Mutating a minibinder against a rubber tree Bet v I/Major latex protein

The binder covers a surface made of an exposed beta-strand edge and a neighbouring helix, where hydrophobic side chains lie among charged ones. This surface belongs to the target, a Bet v I/Major latex protein domain-containing protein from Hevea brasiliensis.

Target sequence: MAFVTATAGVQVLIKSLPDTFWTKIQDSANSFPEAAPNLYSSIAVSGTGYAKSSMAQILRISKTRLSLSLKNSRGKLAYTVTDGDILQKYKVKTFQAEIIYPNTGKWVEWIWTYNYLPEDKTRILELDEEIAVITVKTLAKLDSYIQNKLT

Starting minibinder, 80 residues: MEVHFRREDGDDYRILPVMEDDRLLAILEYPEPGPDGRPQIVGRVSRETPDGELEREAEVVLDPDDTDAERLAKARAALA

The two are predicted to dock like this:
Amino acid sequence: MAFVTATAGVQVLIKSLPDTFWTKIQDSANSFPEAAPNLYSSIAVSGTGYAKSSMAQILRISKTRLSLSLKNSRGKLAYTVTDGDILQKYKVKTFQAEIIYPNTGKWVEWIWTYNYLPEDKTRILELDEEIAVITVKTLAKLDSYIQNKLT
Amino acid sequence: MEVHFRREDGDDYRILPVMEDDRLLAILEYPEPGPDGRPQIVGRVSRETPDGELEREAEVVLDPDDTDAERLAKARAALA
């Protein structure tokens, strides 16, 4: 059997200044649980900030747990899910995502890429729905959090 | 809040996620022929529970020509 690759994503219009928002994106281990505590109960970070281009994180989204490798680079925050319920529940071989700096206007893009078997396509519809909901809620909550703090 | 959803390998379905009163509402839309042969869209409406889970609460029939606002209005009516 051959896995196929799929890519989906959301674009969300934020109210915050792009650089202010991006500072919070780059500090996601603190900012996501602060802005969306019902969605991110904890993010444990291992490793140091020195000389590292990626960090391992354990992420709890509601009642699920994810281990991910996170890479912060120019205009992009990328992560790869290394362990967690998403791989088993949806029978995906890989799951990677990127949050992209809003270079034009105030549109933040969050895209995700996974490998799945074509016979599992019905299950993939549920994966895309769950991720779209999580990503939109995260960006919306972060935007509101920033706006409330700046007043 | 303006949101766009996109999938690169086709548009077999669409997801319209909207924040309402600090709760997320999502409409998962897929096309289906109607009983009179006219095309229609079936929308599965899910709402976020207080625990942060998605719960499917309704189904609606949408018109392909409905705007996002009209789709949301139909979804809200189905949840009432």

All structures and binding outcomes here are predictions, with no measurements behind them. Each design is made from the incumbent, the best design so far, and compared with it. Mutations are always in the binder.

The first design puts alanine in place of Phe5, which sits in strand 1 against target Ala8, Trp112 and Ala132. Is this a weaker or stronger partner?

Result: Weaker, by prediction, so the starting design stays. No reliable bound arrangement emerges. A methyl group probably cannot fill the space the ring occupies between the target's sheet and helix.

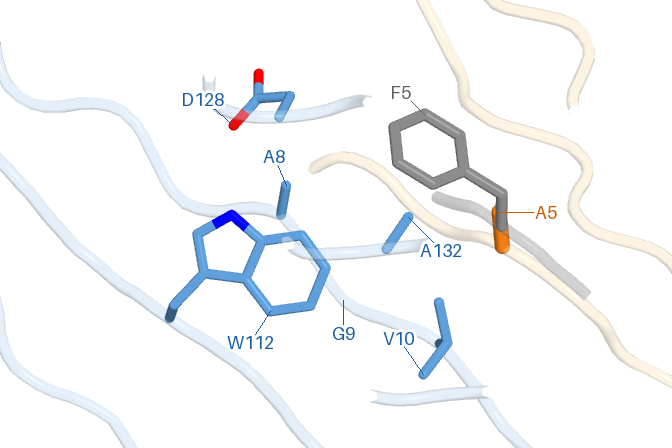
Alanine (orange) in place of Phe5 (gray), with target residues including Ala8, Trp112 and Ala132 in blue. Throughout, dashed lines are the polar contacts of just the one model drawn; some don't hold up in repeat predictions, and the text doesn't count them.

Next come tyrosine in place of the same Phe5 and serine in place of Glu48, a strand 4 residue salt-bridged to target Lys137. Does this pair gain affinity?

Result: No, predicted affinity falls, and the binder's placement is uncertain. A buried hydroxyl or a lost salt bridge could be responsible.

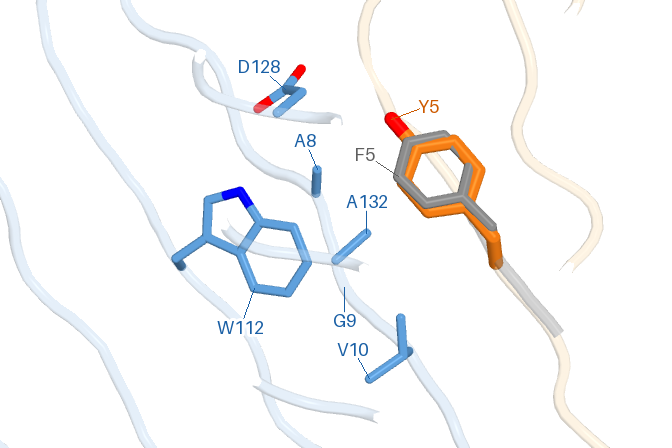
Tyrosine in place of Phe5, near target Ala8, Trp112 and Ala132.

Loop residue Glu8 rests against target Thr7, and their backbones share a hydrogen bond. What impact does serine in place of Glu8 have on binding?

Result: A positive one is predicted, and this design becomes the incumbent. Ser8 keeps both contacts and adds a hydrogen bond to the backbone of target Thr7. Its short hydroxyl side chain may secure the end of the strand pairing.

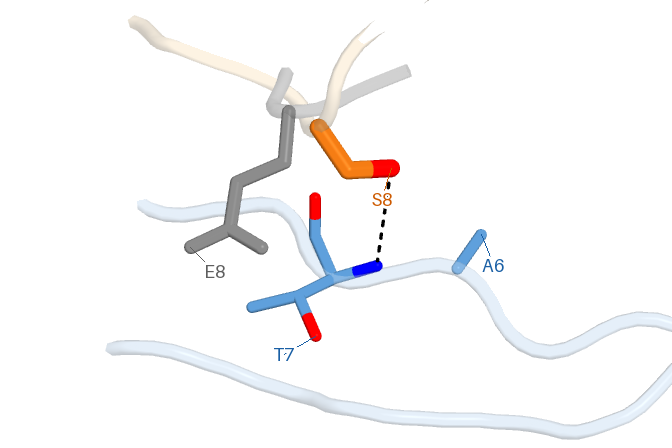
Serine in place of Glu8, beside target Ala6 and Thr7.

Arg6, in strand 1, pairs its backbone with target Gly9, while loop residue Asp22 grazes target Lys141. Would skipping a design with proline in place of Arg6 and serine in place of Asp22 mean missing a better binder?

Result: No, computed binding declines sharply, and no dependable complex emerges. Proline lacks the amide hydrogen used in strand pairing, making it the likelier cause, though neither mutation is tested alone.

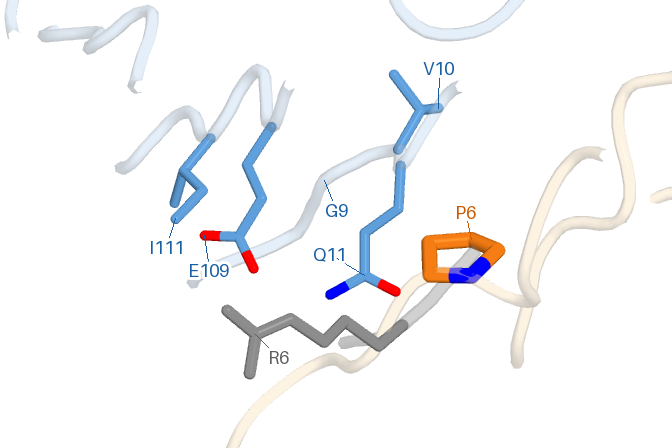
Proline in place of Arg6, near target Gly9, Val10 and Gln11.

Met19, in strand 2, lies against target Lys137 and Ala140, and Glu53, in strand 5, hydrogen-bonds to target Ser62. Do glutamine in place of Met19 and aspartate in place of Glu53 improve recognition?

Result: No, modelled recognition worsens. Gln19 retains only target Ala140, Asp53 switches to a salt bridge with target Lys63, and binder Leu54 gains target Glu129. The new contacts apparently fail to repay those lost.

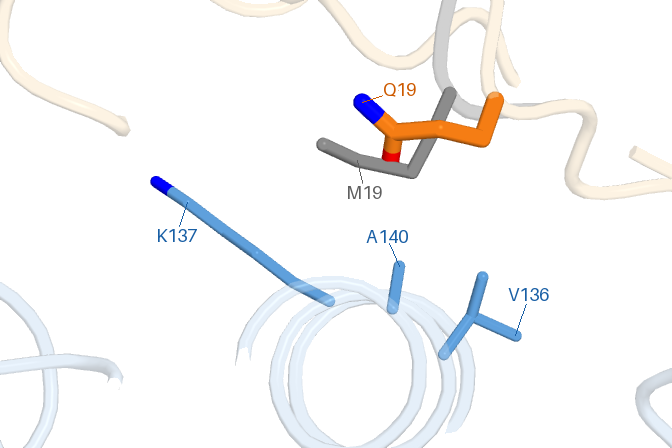
Glutamine in place of Met19, near target Val136, Lys137 and Ala140.

Val3, in strand 1, nestles against target Val12 and Val136. How does glutamine in place of Val3 stack up against the incumbent?

Result: Behind it in predicted binding. Gln3 only brushes target Gln11, Val12, Trp107 and Val136. A polar amide probably suits this greasy spot less well than compact valine.

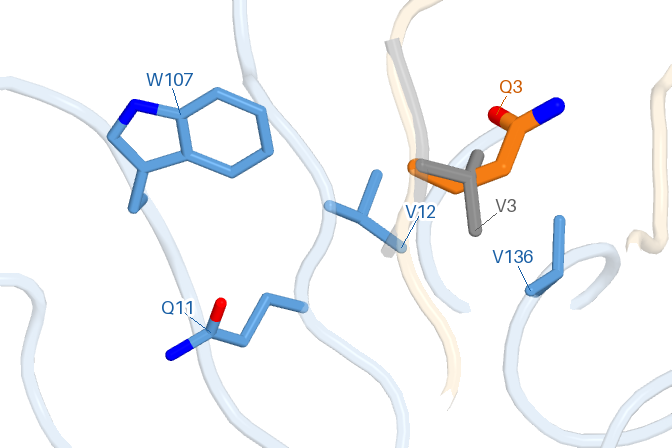
Glutamine in place of Val3, among target Gln11, Val12, Trp107 and Val136.

Pro17, in strand 2, touches target Val136. Does leucine in place of Pro17 make a weaker or stronger partner?

Result: Weaker, the prediction suggests. Leu17 reaches target Ala132 as well as Val136, and binder Leu54 gains target Glu129. These added contacts do not explain the decline.

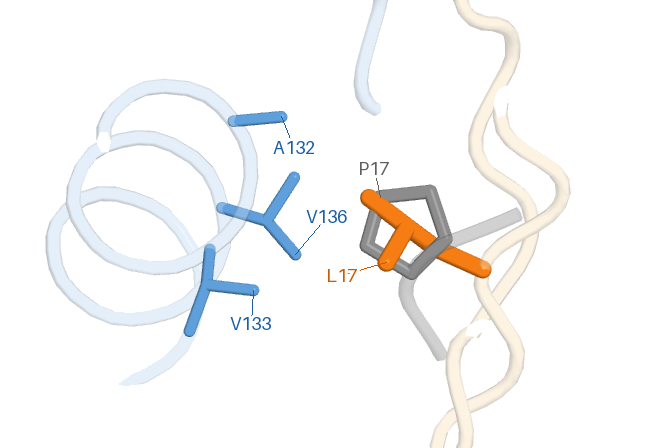
Leucine in place of Pro17, near target Ala132, Val133 and Val136.

Glu2, in strand 1, pairs its backbone with target Leu13 and leans on that residue and target Trp107. Does histidine in place of Glu2 raise affinity?

Result: No, it lowers predicted affinity. His2 keeps the same contacts, while packing against target Glu129 passes from binder Leu28 to Leu54. The contacts offer no clear cause.

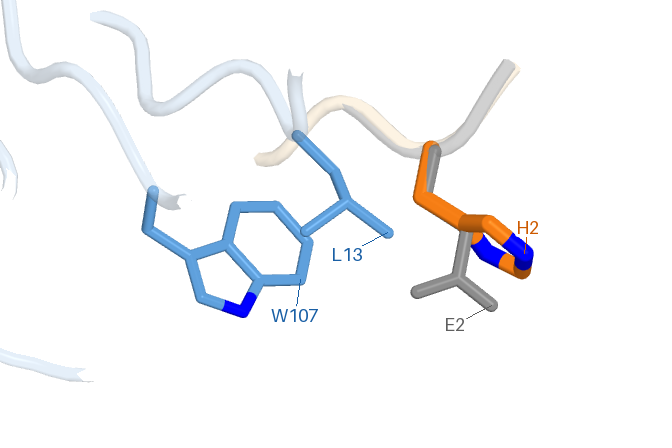
Histidine in place of Glu2, beside target Leu13 and Trp107.

In strand 4, Arg44 has no lasting target contact and Ser46 just skims target Glu129. How would you describe the impact of lysine in place of Arg44 together with tryptophan in place of Ser46?

Result: Strongly positive, by prediction, and both join Ser8 in the incumbent. Lys44 forms a salt bridge with target Glu129, and Trp46 spreads over target Glu126, Glu129, Glu130 and Val133. The binder shifts: its Phe5 gains target Val10 and Glu129, its Arg7 trades target Tyr114 for Leu125, and both leave target Ala8. The broad indole plausibly covers the valine and the glutamates' carbon stems, although this design cannot divide the credit between the mutations.

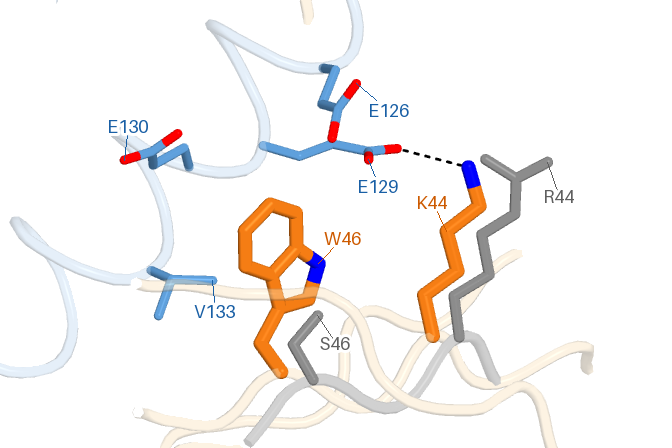
Tryptophan in place of Ser46 and lysine in place of Arg44, with the old binder laid onto the new pose beside target Glu126, Glu129, Glu130 and Val133.

Arg7, in strand 1, now lies along target Leu125 and Asp128 and forms a salt bridge with target Glu129. Would passing over lysine in place of Arg7 cost us a better binder?

Result: No, binding is expected to decline. Of those partners, Lys7 keeps only Asp128, and the binder moves, drawing its Phe5 off target Val10 and Glu129. Arginine's broad guanidinium group seems to offer more than charge alone.

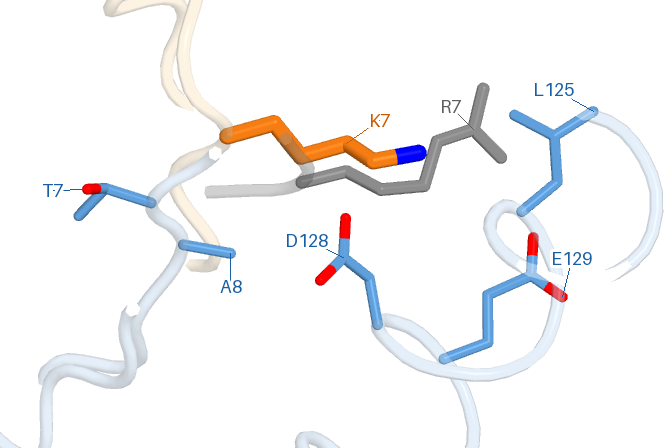
Lysine in place of Arg7, near target Leu125, Asp128 and Glu129.

Trp46 covers target Glu126, Glu129, Glu130 and Val133 from strand 4. Does aspartate in place of Trp46 confer improved recognition?

Result: No, predicted recognition is far worse. Asp46 sits close to the like-charged target Glu129, and the binder shifts, its Phe5 losing target Val10, Asp128 and Glu129. Lost packing and charge repulsion probably both contribute.

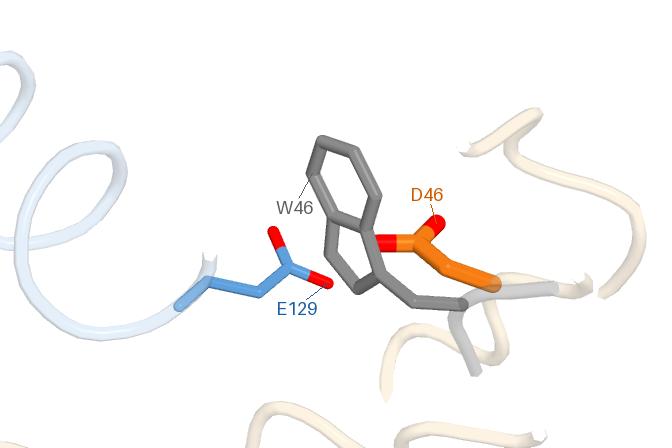
Aspartate in place of Trp46, with the old binder laid onto the new pose beside target Glu129.

In strand 1, Phe5 now contacts target Val10, Trp112, Asp128, Glu129 and Ala132. How does isoleucine in place of Phe5 compare with the incumbent?

Result: Far behind it in computed binding. The binder repositions, and Ile5 holds only target Ala132. Hydrophobicity alone seems insufficient: taken with the alanine and tyrosine designs, this suggests a preference for a large, flat, nonpolar ring.

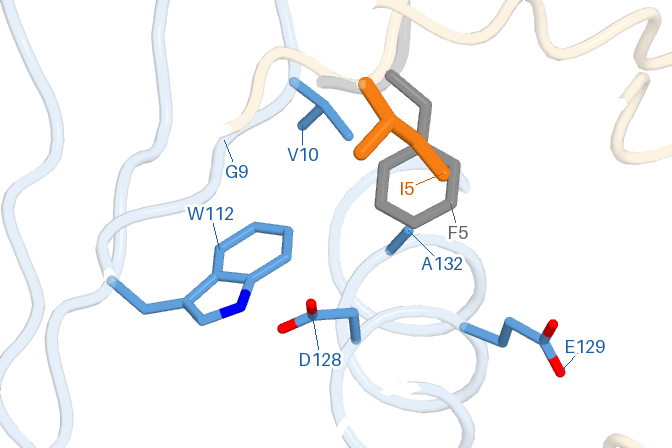
Isoleucine in place of Phe5, near target Val10, Trp112 and Ala132.

Leu28, in strand 3, rests on target Glu129 and Val133. With valine in place of Leu28, is the binder a weaker or stronger partner?

Result: Stronger, as modelled, and Val28 is carried forward. It keeps only target Glu129, but binder Asp22, Leu24 and Lys44 gain contacts with target Lys141, Lys137 and Glu129, respectively. Binder Arg7 loses its salt bridge and binder Ile15 loses packing. The smaller side chain may let the sheet settle differently against the helix.

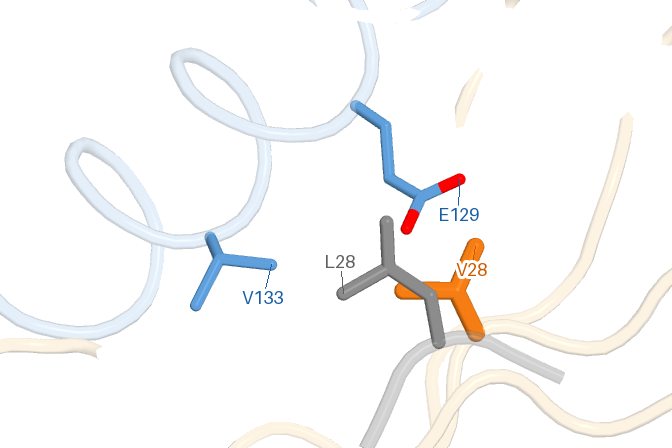
Valine in place of Leu28, beside target Glu129 and Val133.

His4, in strand 1, pairs its backbone with target Gln11 and touches target Trp107. Is threonine in place of His4 a gain-of-affinity mutation?

Result: No, predicted affinity is about the same, so His4 stays. Thr4 keeps the pairing and exchanges the ring contact for a hydrogen bond to target Gln11, perhaps an even trade. Binder Glu48 loses its salt bridge to target Lys141.

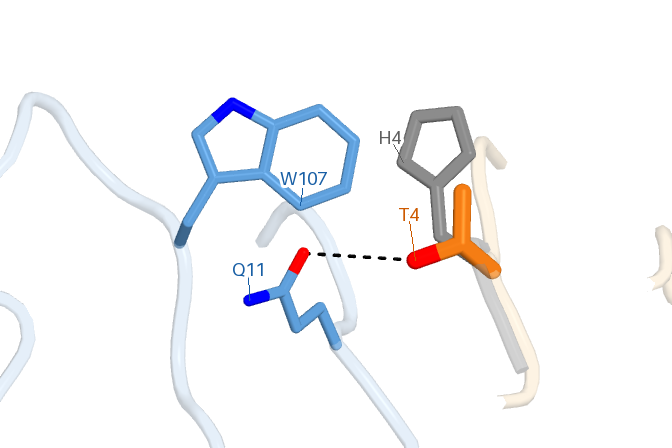
Threonine in place of His4, beside target Gln11 and Trp107.

Glu2 still meets target Leu13 and Trp107, while Tyr30, in strand 3, touches and hydrogen-bonds to target Glu129. What is the combined impact of valine in place of Glu2 and methionine in place of Tyr30?

Result: Strongly negative, by prediction. Val2 preserves the old contacts, while Met30 lies against target Leu125 and Glu129 without the hydrogen bond. That loss may matter, but contacts also rearrange at binder Met1, Phe5 and Arg7, and replacing Glu2 with histidine is unfavorable by itself, so either mutation could contribute.

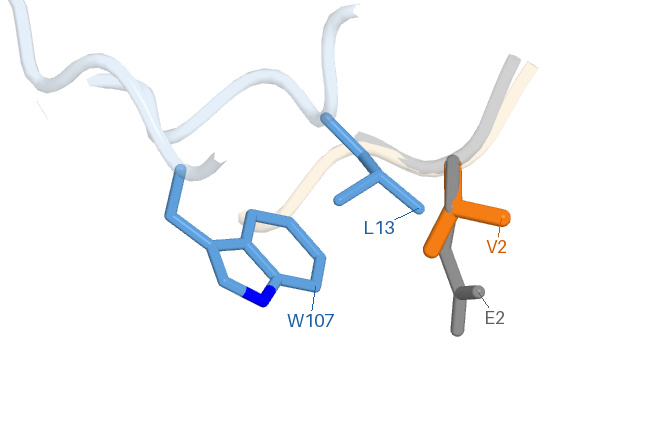
Valine in place of Glu2, beside target Leu13 and Trp107.

Loop residue Asp22 holds target Lys141 through a backbone hydrogen bond and a salt bridge. Would leaving out glycine in place of Asp22 mean missing a better binder?

Result: No, it is predicted to bind about equally, and the incumbent stays. Gly22 keeps the backbone bond, suggesting that the salt bridge adds little.

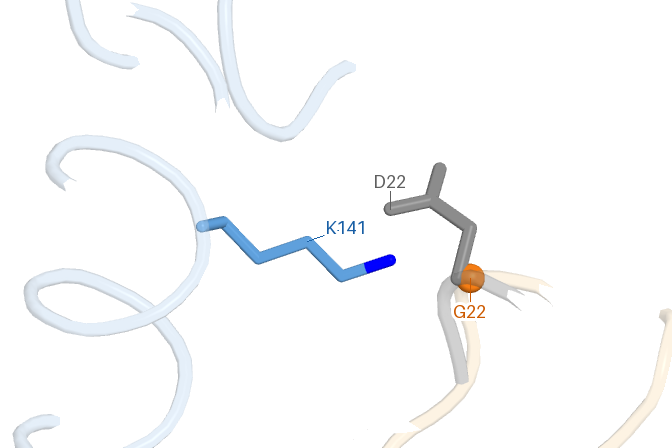
Glycine in place of Asp22, beside target Lys141.

The best design overall carries serine in place of Glu8, valine in place of Leu28, lysine in place of Arg44 and tryptophan in place of Ser46. It is predicted to bind far better than the start, with a confidently modelled interface.

Final sequence: MEVHFRRSDGDDYRILPVMEDDRLLAIVEYPEPGPDGRPQIVGKVWRETPDGELEREAEVVLDPDDTDAERLAKARAALA

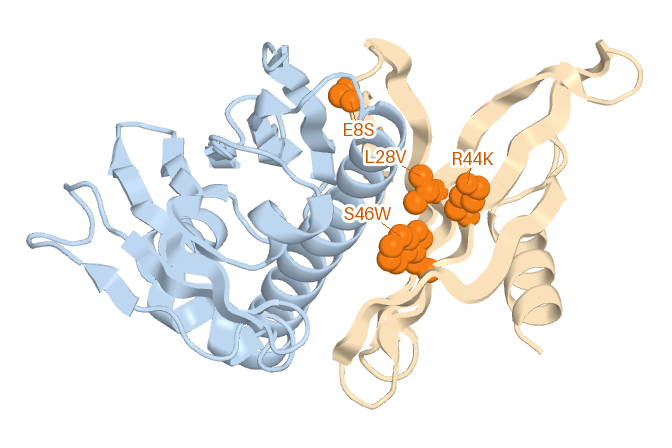
The final complex, with the target pale blue, the binder pale orange and side chains that differ from the start as orange spheres.

The predictions favor a binder whose first strand pairs with target Gly9, Gln11 and Leu13, presenting compact, nonpolar Val3 and aromatic Phe5. They prefer glutamate at binder position 2, arginine at 7, proline at 17 and a small hydroxyl side chain at 8, which ends up hydrogen-bonded to target Asp128. Around target Glu129 and Val133, they favor the binder's broad Trp46 alongside Lys44, Tyr30 and the small Val28. Binder positions 4 and 22 tolerate the mutations tried there alone.

They argue against proline in the pairing strand, a polar side chain at binder position 3, loss of the ring at 5, and negative charge at 46, where the binder faces the target's glutamates.